# Refining a minibinder against a response regulator receiver domain

The target is a response regulator receiver domain-containing protein from *Ohtaekwangia koreensis*, and the sequence shown may be just one domain of it. The site poses a problem of mixed chemistry. Aliphatic and aromatic side chains, which favor burial, lie among charged residues and loop backbone, which need water or a polar partner. A binder has to cover the first kind without stranding the second.

Target sequence: MNQSTRHSFGNKLNEYSLHTRPMDHKKKILIADDDEDVLLLLRKILHDNGFEVQCLRNANTIVDGMSEWPDLFILNKEMAVIDGIAICKYPKLHKVASNIPIVMISGVDCQQKAKAAGVDCFIEKPLDTTKLLEAINHCLFVPH

Starting binder, 63 residues: MKTIKEQIIAWANSDDPEAHDLLIDLHKKLKDDPAYFYVFMVAYAILDQRGQDEAVERIKEAN

A model of the two together, with the target as the first chain:
């Protein structure tokens, strides 16, 4: 049996290239950012990598509801109405949501302030797809 | 007329203590419903950023 040929030809399967796995539920990610271009890009990237995504844009559309808790938050620090540091404080007070990881994205280095507010991972803009996916996978799949 | 979620945001932006009473009463009822979690997350941040320390502490105590 030629295992090398099968591996290189068509059965190159690994954890992050699998589209759907038995026993897995798609992880749900909630993204809050008021930049529609960023939301479109992030939704595309995350959907293509097997995540279910919900995007919340601004205060007038904040009222979009979740039918279930997300598995991870992505929060932009620089939103016009609401500072992302302030927004992440409430989840840490909540019995269920305090266990949901928060990834913060920012155009300026505020990592220490974000960490103090309970942010689990901080990513400085401009966004690097590889670094984003690494942070998400670390938050979702590495025990703390 | 405002939806309930729009009203929650309006109460968070008010200086009226009665508006904050209504917000906190509703928070107690809905805080564990995922459909309302994000609007309370936003409302809390508004109160915090505006320095509404009494309302902020009342929400902390209710959780």
């Amino acid at each position: 049996m030629n295992q090398s040929t099968r591996h290189s030809f068509g059965n190159k399967l690994n954890e992050y290239s699998l589209h759907t796995r038995p026993m897995d539920h798609k992880k749900k990610i909630l993204i809050a950012d008021d930049d529609e271009d960023v939301l479109l890009l992030l939704r595309k990237i995350l959907h293509d990598n097997g995540f279910e995504v919900q995007c919340l844009r601004n205060a007038n559309t904040i009222v979009d509801g979740m039918s279930e808790w997300p598995d991870l938050f992505i929060l932009n620090k620089e939103m016009a109405v609401i500072d992302g540091i302030a927004i992440c404080k409430y989840p840490k007070l909540h019995k269920v949501a305090s266990n949901i990881p928060i990834v913060m994205i920012s155009g300026v280095d505020c990592q220490q302030k974000a960490k103090a507010a309970g942010v689990d991972c901080f990513i400085e803009k401009p966004l690097d797809t590889t670094k984003l996916l690494e942070a998400i996978n670390h938050c979702l799949f590495v025990p703390h | 007329m405002k939806t309930i979620k729009e009203q929650i945001i309006a109460w968070a932006n008010s200086d009226d203590p009665e508006a904050h009473d209504l917000l906190i009463d509703l928070h107690k009822k809905l805080k564990d419903d995922p459909a309302y979690f994000y609007v309370f997350m936003v409302a809390y941040a508004i109160l915090d950023q505006r320095g509404q320390d009494e309302a902020v502490e009342r929400i902390k105590e209710a959780n």

The binder meets the site mainly through its third helix. Each step applies one or more swaps to the baseline, the best design so far. All structures and all gains or losses in binding are computed predictions, unchecked by experiment.

## Step 1: Ala45→Arg

The binder's Ala45, in helix 3, rests against the target's Ile82, Ala86 and Ile87. With arginine, the design comes out far behind in the prediction, and no reliable bound structure emerges. A long, charged side chain probably cannot fit a nonpolar spot that a methyl group already fills.

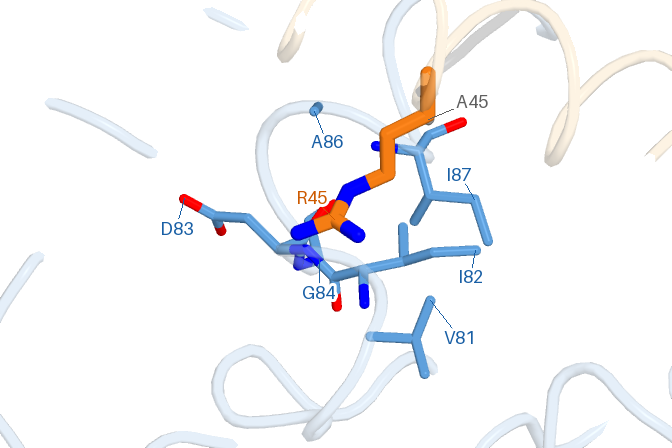
Ala45→Arg laid onto the baseline pose near the target's Ile82, Ala86 and Ile87, with the old side chain gray, the new one orange and target residues blue. The close-ups each come from a single predicted structure, whose polar contacts are dashed; only those that persist from model to model count as bonds in the text.

## Step 2: Lys5→Asn and Ile59→Tyr

Lys5, in the binder's helix 1, touches the target's Val63, while Ile59, in helix 4, touches the target's Tyr90. The pair falls behind in the prediction. Asn5 hydrogen-bonds to the backbone of Val63 and Tyr59 still meets Tyr90, so the contacts offer no clear explanation.

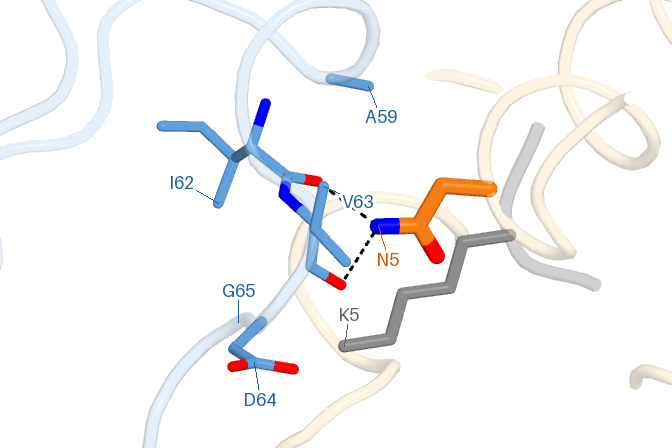
Lys5→Asn beside the target's Ile62, Val63 and Asp64.

## Step 3: Ala35→Asp and Tyr38→Asn

Both positions lie in helix 3. Ala35 makes a backbone-to-backbone hydrogen bond with the target's Met66, and Tyr38 lies against the target's Ala32, Leu56, Ile62 and Ile87.

This variant comes out ahead in the prediction and becomes the baseline. Asp35 keeps the backbone bond. Asn38 trades the ring's contacts for one with Met66 and a hydrogen bond to the backbone of the target's Asp64. A smaller residue may suit this loop better, though either swap could be responsible.

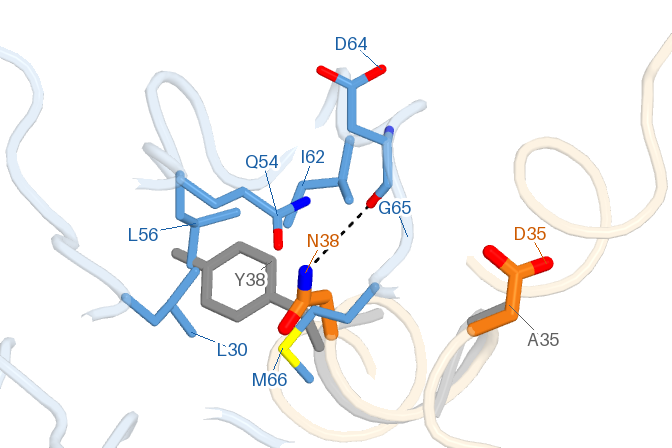
Tyr38→Asn and Ala35→Asp near the target's Leu56, Asp64 and Met66.

## Step 4: Asp48→Glu

The binder's Asp48, toward the end of helix 3, forms a salt bridge with the target's Lys89. Glutamate puts the design behind in the prediction, although it keeps the bridge and adds side-chain contact with the lysine. The extra methylene may bring flexibility that is costly to restrain, with little gain when aspartate already reaches.

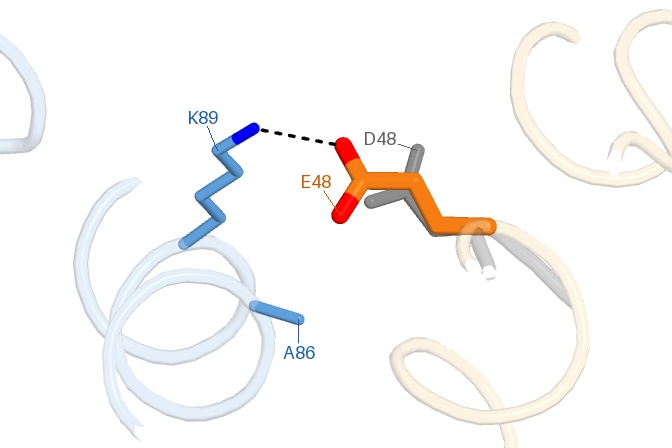
Asp48→Glu with the target's Ala86 and Lys89.

## Step 5: Pro34→Ile

Pro34 opens helix 3 and leans on the target's Met66, Glu68 and Trp69. The prediction places isoleucine ahead, and it joins the baseline.

Ile34 retains those partners and also reaches the target's Ser67, while the binder's Asp35 loses its backbone bond to Met66. The branched, nonpolar side chain plausibly covers this loop well enough to outweigh that loss.

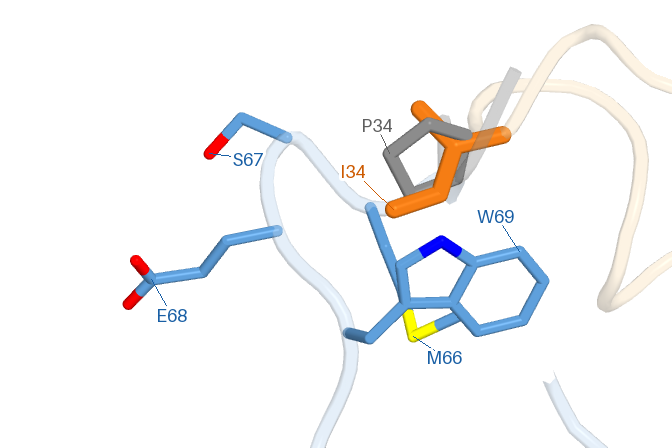
Pro34→Ile against the target loop from Met66 to Trp69.

## Step 6: Phe37→Tyr

Phe37, in helix 3, sits in a pocket formed by the target's Met66, Trp69, Phe73, Tyr90, Pro91, His94 and Ala97. Adding a hydroxyl sends the design far behind in the prediction, with no trustworthy placement on the target. The pocket likely lacks the room or the hydrogen-bond partner that a buried hydroxyl needs.

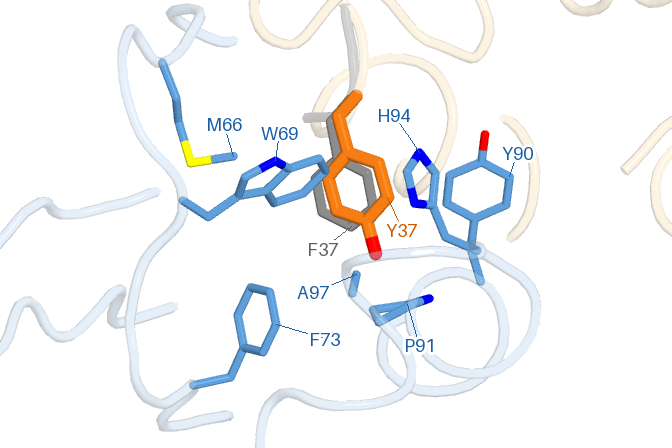
Phe37→Tyr laid onto the baseline pose among the target's Trp69, Phe73, Tyr90 and Pro91.

## Step 7: Asp32→Asn, Phe37→Met and Phe40→Trp

In the baseline, the binder's loop residue Asp32 pairs with the target's Lys95, Phe37 fills its pocket, and Phe40 contacts the target's Tyr90. Together, the swaps come out behind in the prediction.

Neutral Asn32 loses the salt bridge and only grazes the target's His94. Met37 misses Phe73 and Ala97 in the pocket, while Trp40 stays on Tyr90. The lost charge pair and the thinner pocket filling could each contribute.

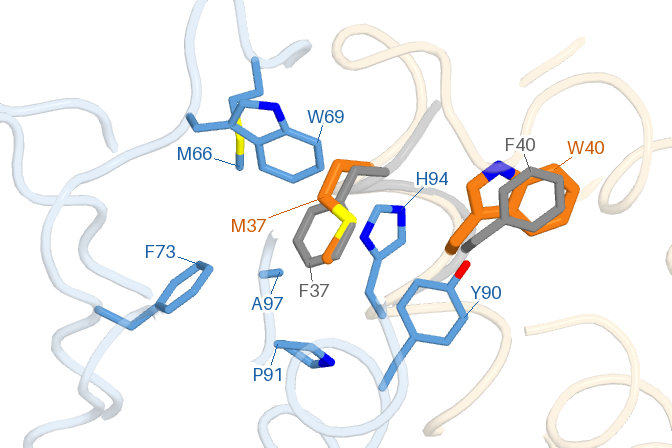
Phe37→Met and Phe40→Trp near the target's Trp69, Phe73 and Tyr90.

## Step 8: Asp35→Asn, Phe37→Trp and Asp48→Tyr

Asp35 now just brushes the target's Gly65 and Met66. Phe37 occupies the pocket, and Asp48 bridges to the target's Lys89. The prediction leaves this combination far behind.

Asn35 remains marginal, and Trp37 touches the same pocket residues as phenylalanine. Tyr48 lies against the target's Ala86 and Lys89 but cannot form a salt bridge. Crowding in the pocket and the missing charge are both plausible causes.

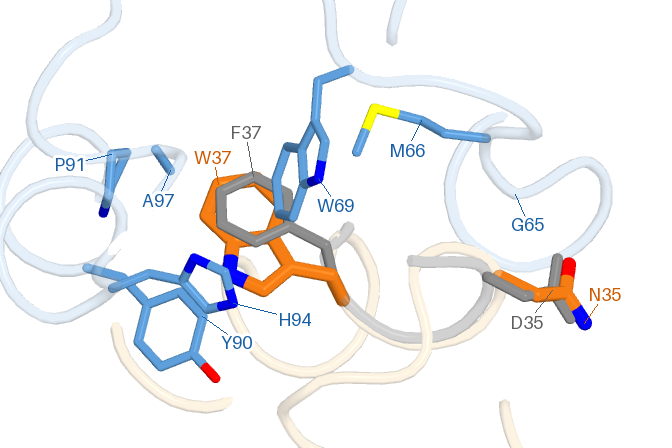
Phe37→Trp and Asp35→Asn near the target's Met66, Trp69 and Tyr90.

## Step 9: Phe37→Met and Ala45→Gly

These swaps alter the binder's pocket residue and the methyl group that meets the target's Ala86 and Ile87. The design lands far behind in the prediction.

Met37 holds on to only Trp69 and Phe73 of the target, and Gly45 scarcely reaches its neighbors. Both spots appear underfilled, and glycine may also loosen the helix.

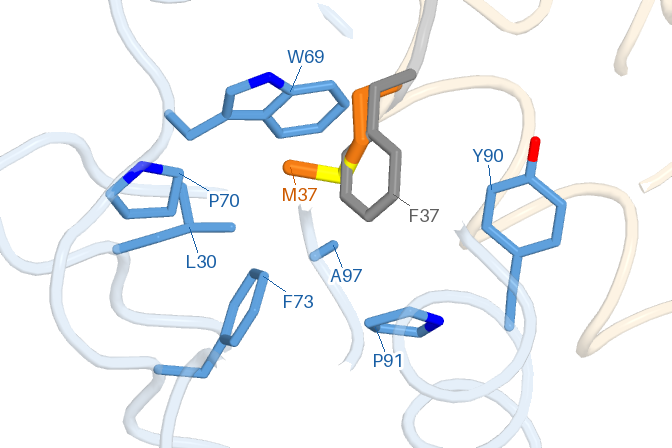
Phe37→Met with the target's Trp69, Phe73, Tyr90 and Pro91.

## Step 10: Lys60→Gly

The binder's Lys60, in helix 4, rests on the target's Leu93. With glycine, the prediction is essentially level, and the baseline stays. The contact nearly vanishes, which suggests that it contributes little.

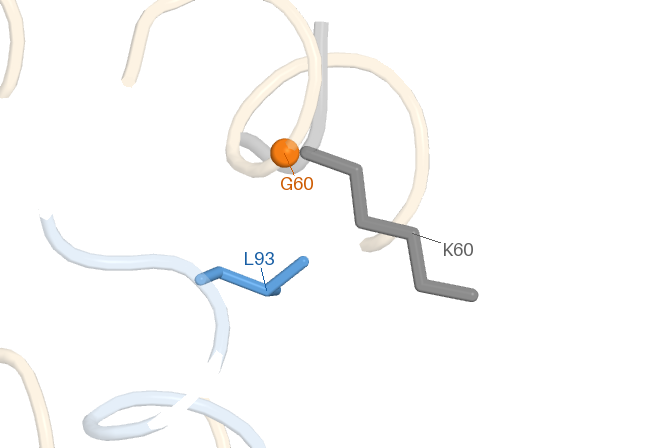
Lys60→Gly beside the target's Leu93.

## Step 11: Ile34→Asn

Ile34 covers the target loop from Met66 to Trp69. Asparagine comes out behind in the prediction. Of the former partners, only Trp69 remains, so a polar amide seems a poor replacement for isoleucine's hydrocarbon surface.

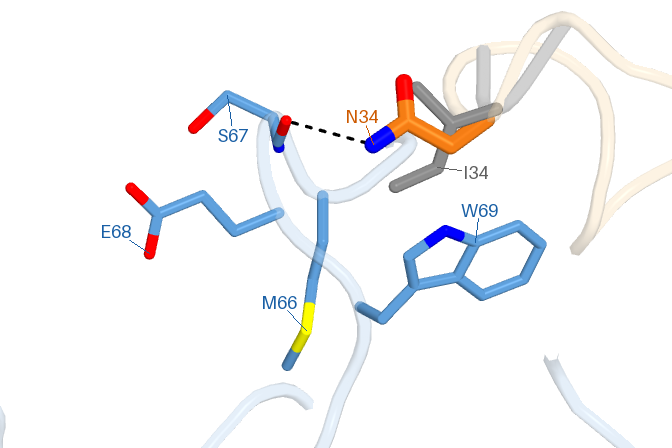
Ile34→Asn at the target's Met66, Ser67, Glu68 and Trp69.

## Step 12: Asn38→Leu

The binder's Asn38 touches the target's Val63 and Met66 and hydrogen-bonds to the backbone of Asp64. Leucine draws about even in the prediction and is not adopted.

Leu38 gives up the hydrogen bond and settles against the target's Leu30 and Met66. Nonpolar contact may compensate for the polar one, so the bond appears dispensable when a residue of similar size takes over.

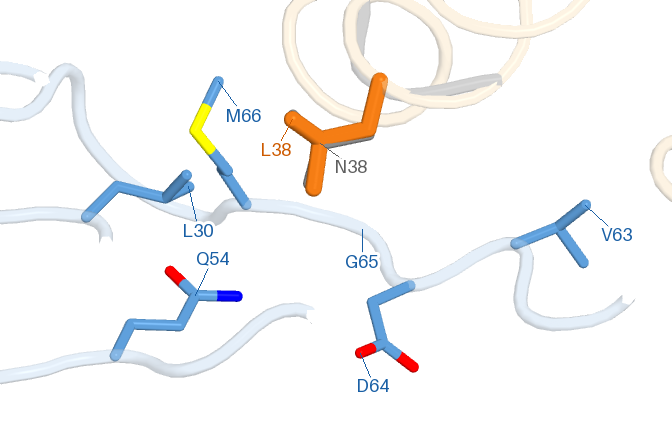
Asn38→Leu near the target's Leu30, Asp64 and Met66.

## Step 13: Ile34→Tyr, Asp48→Glu and Lys60→Arg

The old residues meet, respectively, the target's Met66–Trp69 loop, Lys89 and Leu93. In the prediction, the variant drops far behind.

Each new residue keeps those partners, and Tyr34 even adds a hydrogen bond to the backbone of the target's Ser67. The contacts do not explain the drop. Glu48 was unfavorable alone and may account for part of it.

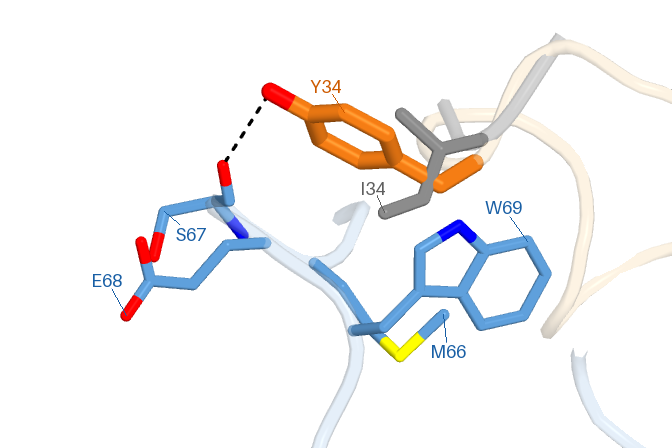
Ile34→Tyr along the target's Met66, Ser67, Glu68 and Trp69.

## Step 14: Lys31→Leu, Tyr44→Lys and Ala45→Ser

The backbone of the binder's loop residue Lys31 hydrogen-bonds to the target's His94. In helix 3, Tyr44 lies across the target's Lys89, Tyr90 and Leu93, and Ala45 meets Ala86 and Ile87.

This set ends up far behind in the prediction and yields no dependable complex. Lys44 would replace an aromatic face with a positive charge near Lys89, and Ser45 would push a hydroxyl into nonpolar surroundings. Either could hurt, but the swaps cannot be separated here.

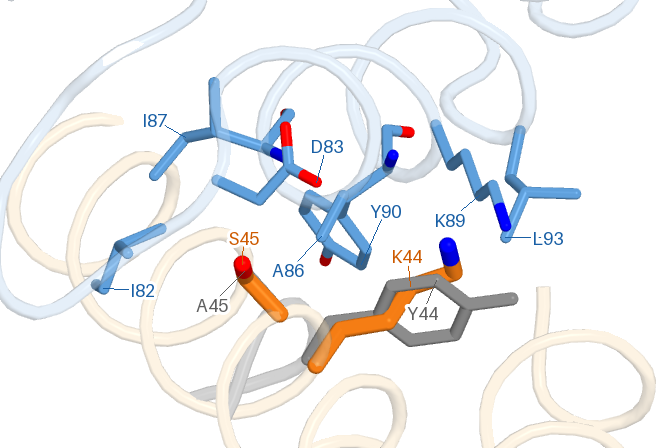
Tyr44→Lys and Ala45→Ser laid onto the baseline pose near the target's Ala86, Ile87, Lys89 and Tyr90.

## Step 15: Ile4→Thr, Val42→Phe and Asn63→Met

Ile4, in helix 1, has no lasting target contact. Val42, in helix 3, touches the target's Leu56, Val63 and Ile82, and the binder's C-terminal Asn63 touches the target's Leu93. The trio moves ahead in the prediction, and all three swaps enter the baseline.

Thr4 stays out of the interface. Phe42 spans the target's Leu56, Ala59, Val63 and Ile87, while Met63 spreads over the target's Tyr90, Leu93 and His94. Greater hydrophobic burial at these two places is a likely reason, though no single swap can be credited.

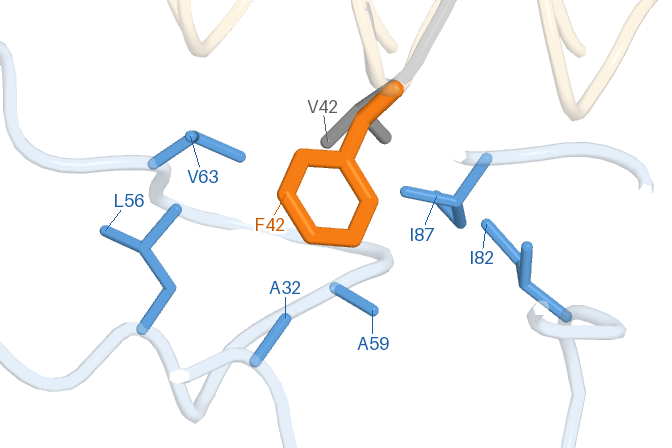
Val42→Phe among the target's Leu56, Ala59, Val63 and Ile87.

## Step 16: Ile34→Phe

Ile34 still lies along the target's Met66–Trp69 loop. Phenylalanine comes out behind in the prediction despite touching the same residues.

Elsewhere, the binder's Ile9 and Val39 lose contact with the target's Val63, while its Lys5 gains it. The bulkier ring may shift how the binder sits, which would make shape matter here as well as hydrophobicity.

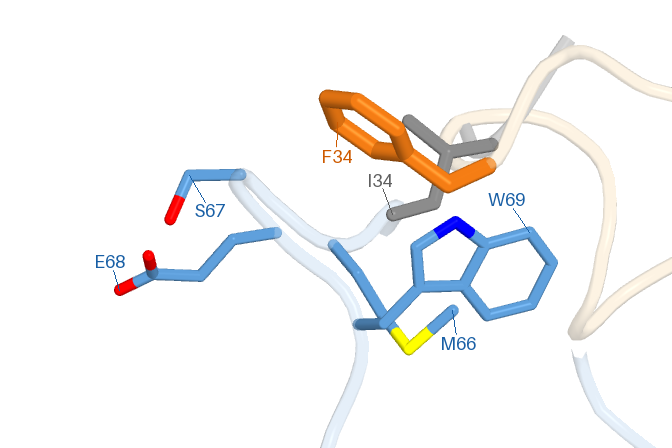
Ile34→Phe against the target's Met66, Ser67, Glu68 and Trp69.

## Step 17: Glu6→Gln and Lys31→Gly

Glu6, in the binder's helix 1, skims the target's Thr61 and Ile62, and Lys31 makes its backbone hydrogen bond to the target's His94. The prediction shows no clear change, so neither swap is kept.

Gln6 only grazes the target's Val63, and Gly31 loses the hydrogen bond. Both positions seem peripheral, unless their effects cancel.

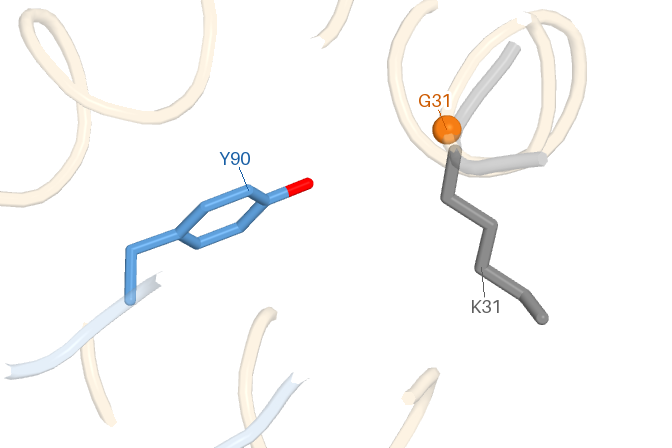
Lys31→Gly near the target's Tyr90.

## The resulting design

The best design is the baseline from step 15, carrying Ile4→Thr, Pro34→Ile, Ala35→Asp, Tyr38→Asn, Val42→Phe and Asn63→Met. It comes out far ahead of the starting binder in the prediction, and its interface is modelled with confidence.

Final sequence: MKTTKEQIIAWANSDDPEAHDLLIDLHKKLKDDIDYFNVFMFAYAILDQRGQDEAVERIKEAM

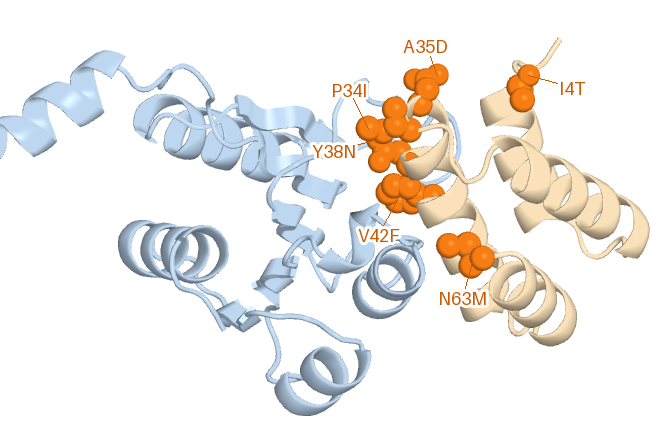
The whole final complex, with the target pale blue, the binder pale orange and the side chains that differ from the start as orange spheres.

## What this target wants from a binder

The predictions favor a helix that presents closely fitted nonpolar side chains. Binder position 37 calls for phenylalanine in the pocket around the target's Trp69, Phe73 and Tyr90. Tyrosine is strongly disfavored there, and every combination containing methionine or tryptophan at 37 falls behind. Position 45 is best left as alanine against the target's Ala86 and Ile87. Between them, the binder's Phe40, Met41 and Tyr44 surround the target's Tyr90, although none is tested alone.

At binder position 34, the predictions prefer isoleucine to proline, asparagine or phenylalanine. Position 38 accepts a medium-sized residue, either asparagine or leucine. Phenylalanine at 42 and methionine at 63 extend the hydrophobic cover, with evidence only as part of a group.

Among the charges, the predictions favor Asp48 over glutamate opposite the target's Lys89 and, more tentatively, keeping Asp32 opposite its Lys95. Binder positions 6, 31 and 60 appear tolerant. The changes to avoid are those that bury polar groups in the nonpolar core, crowd or hollow out a snug spot, or remove a charge partner. An extra contact or hydrogen bond does not by itself mean better predicted binding.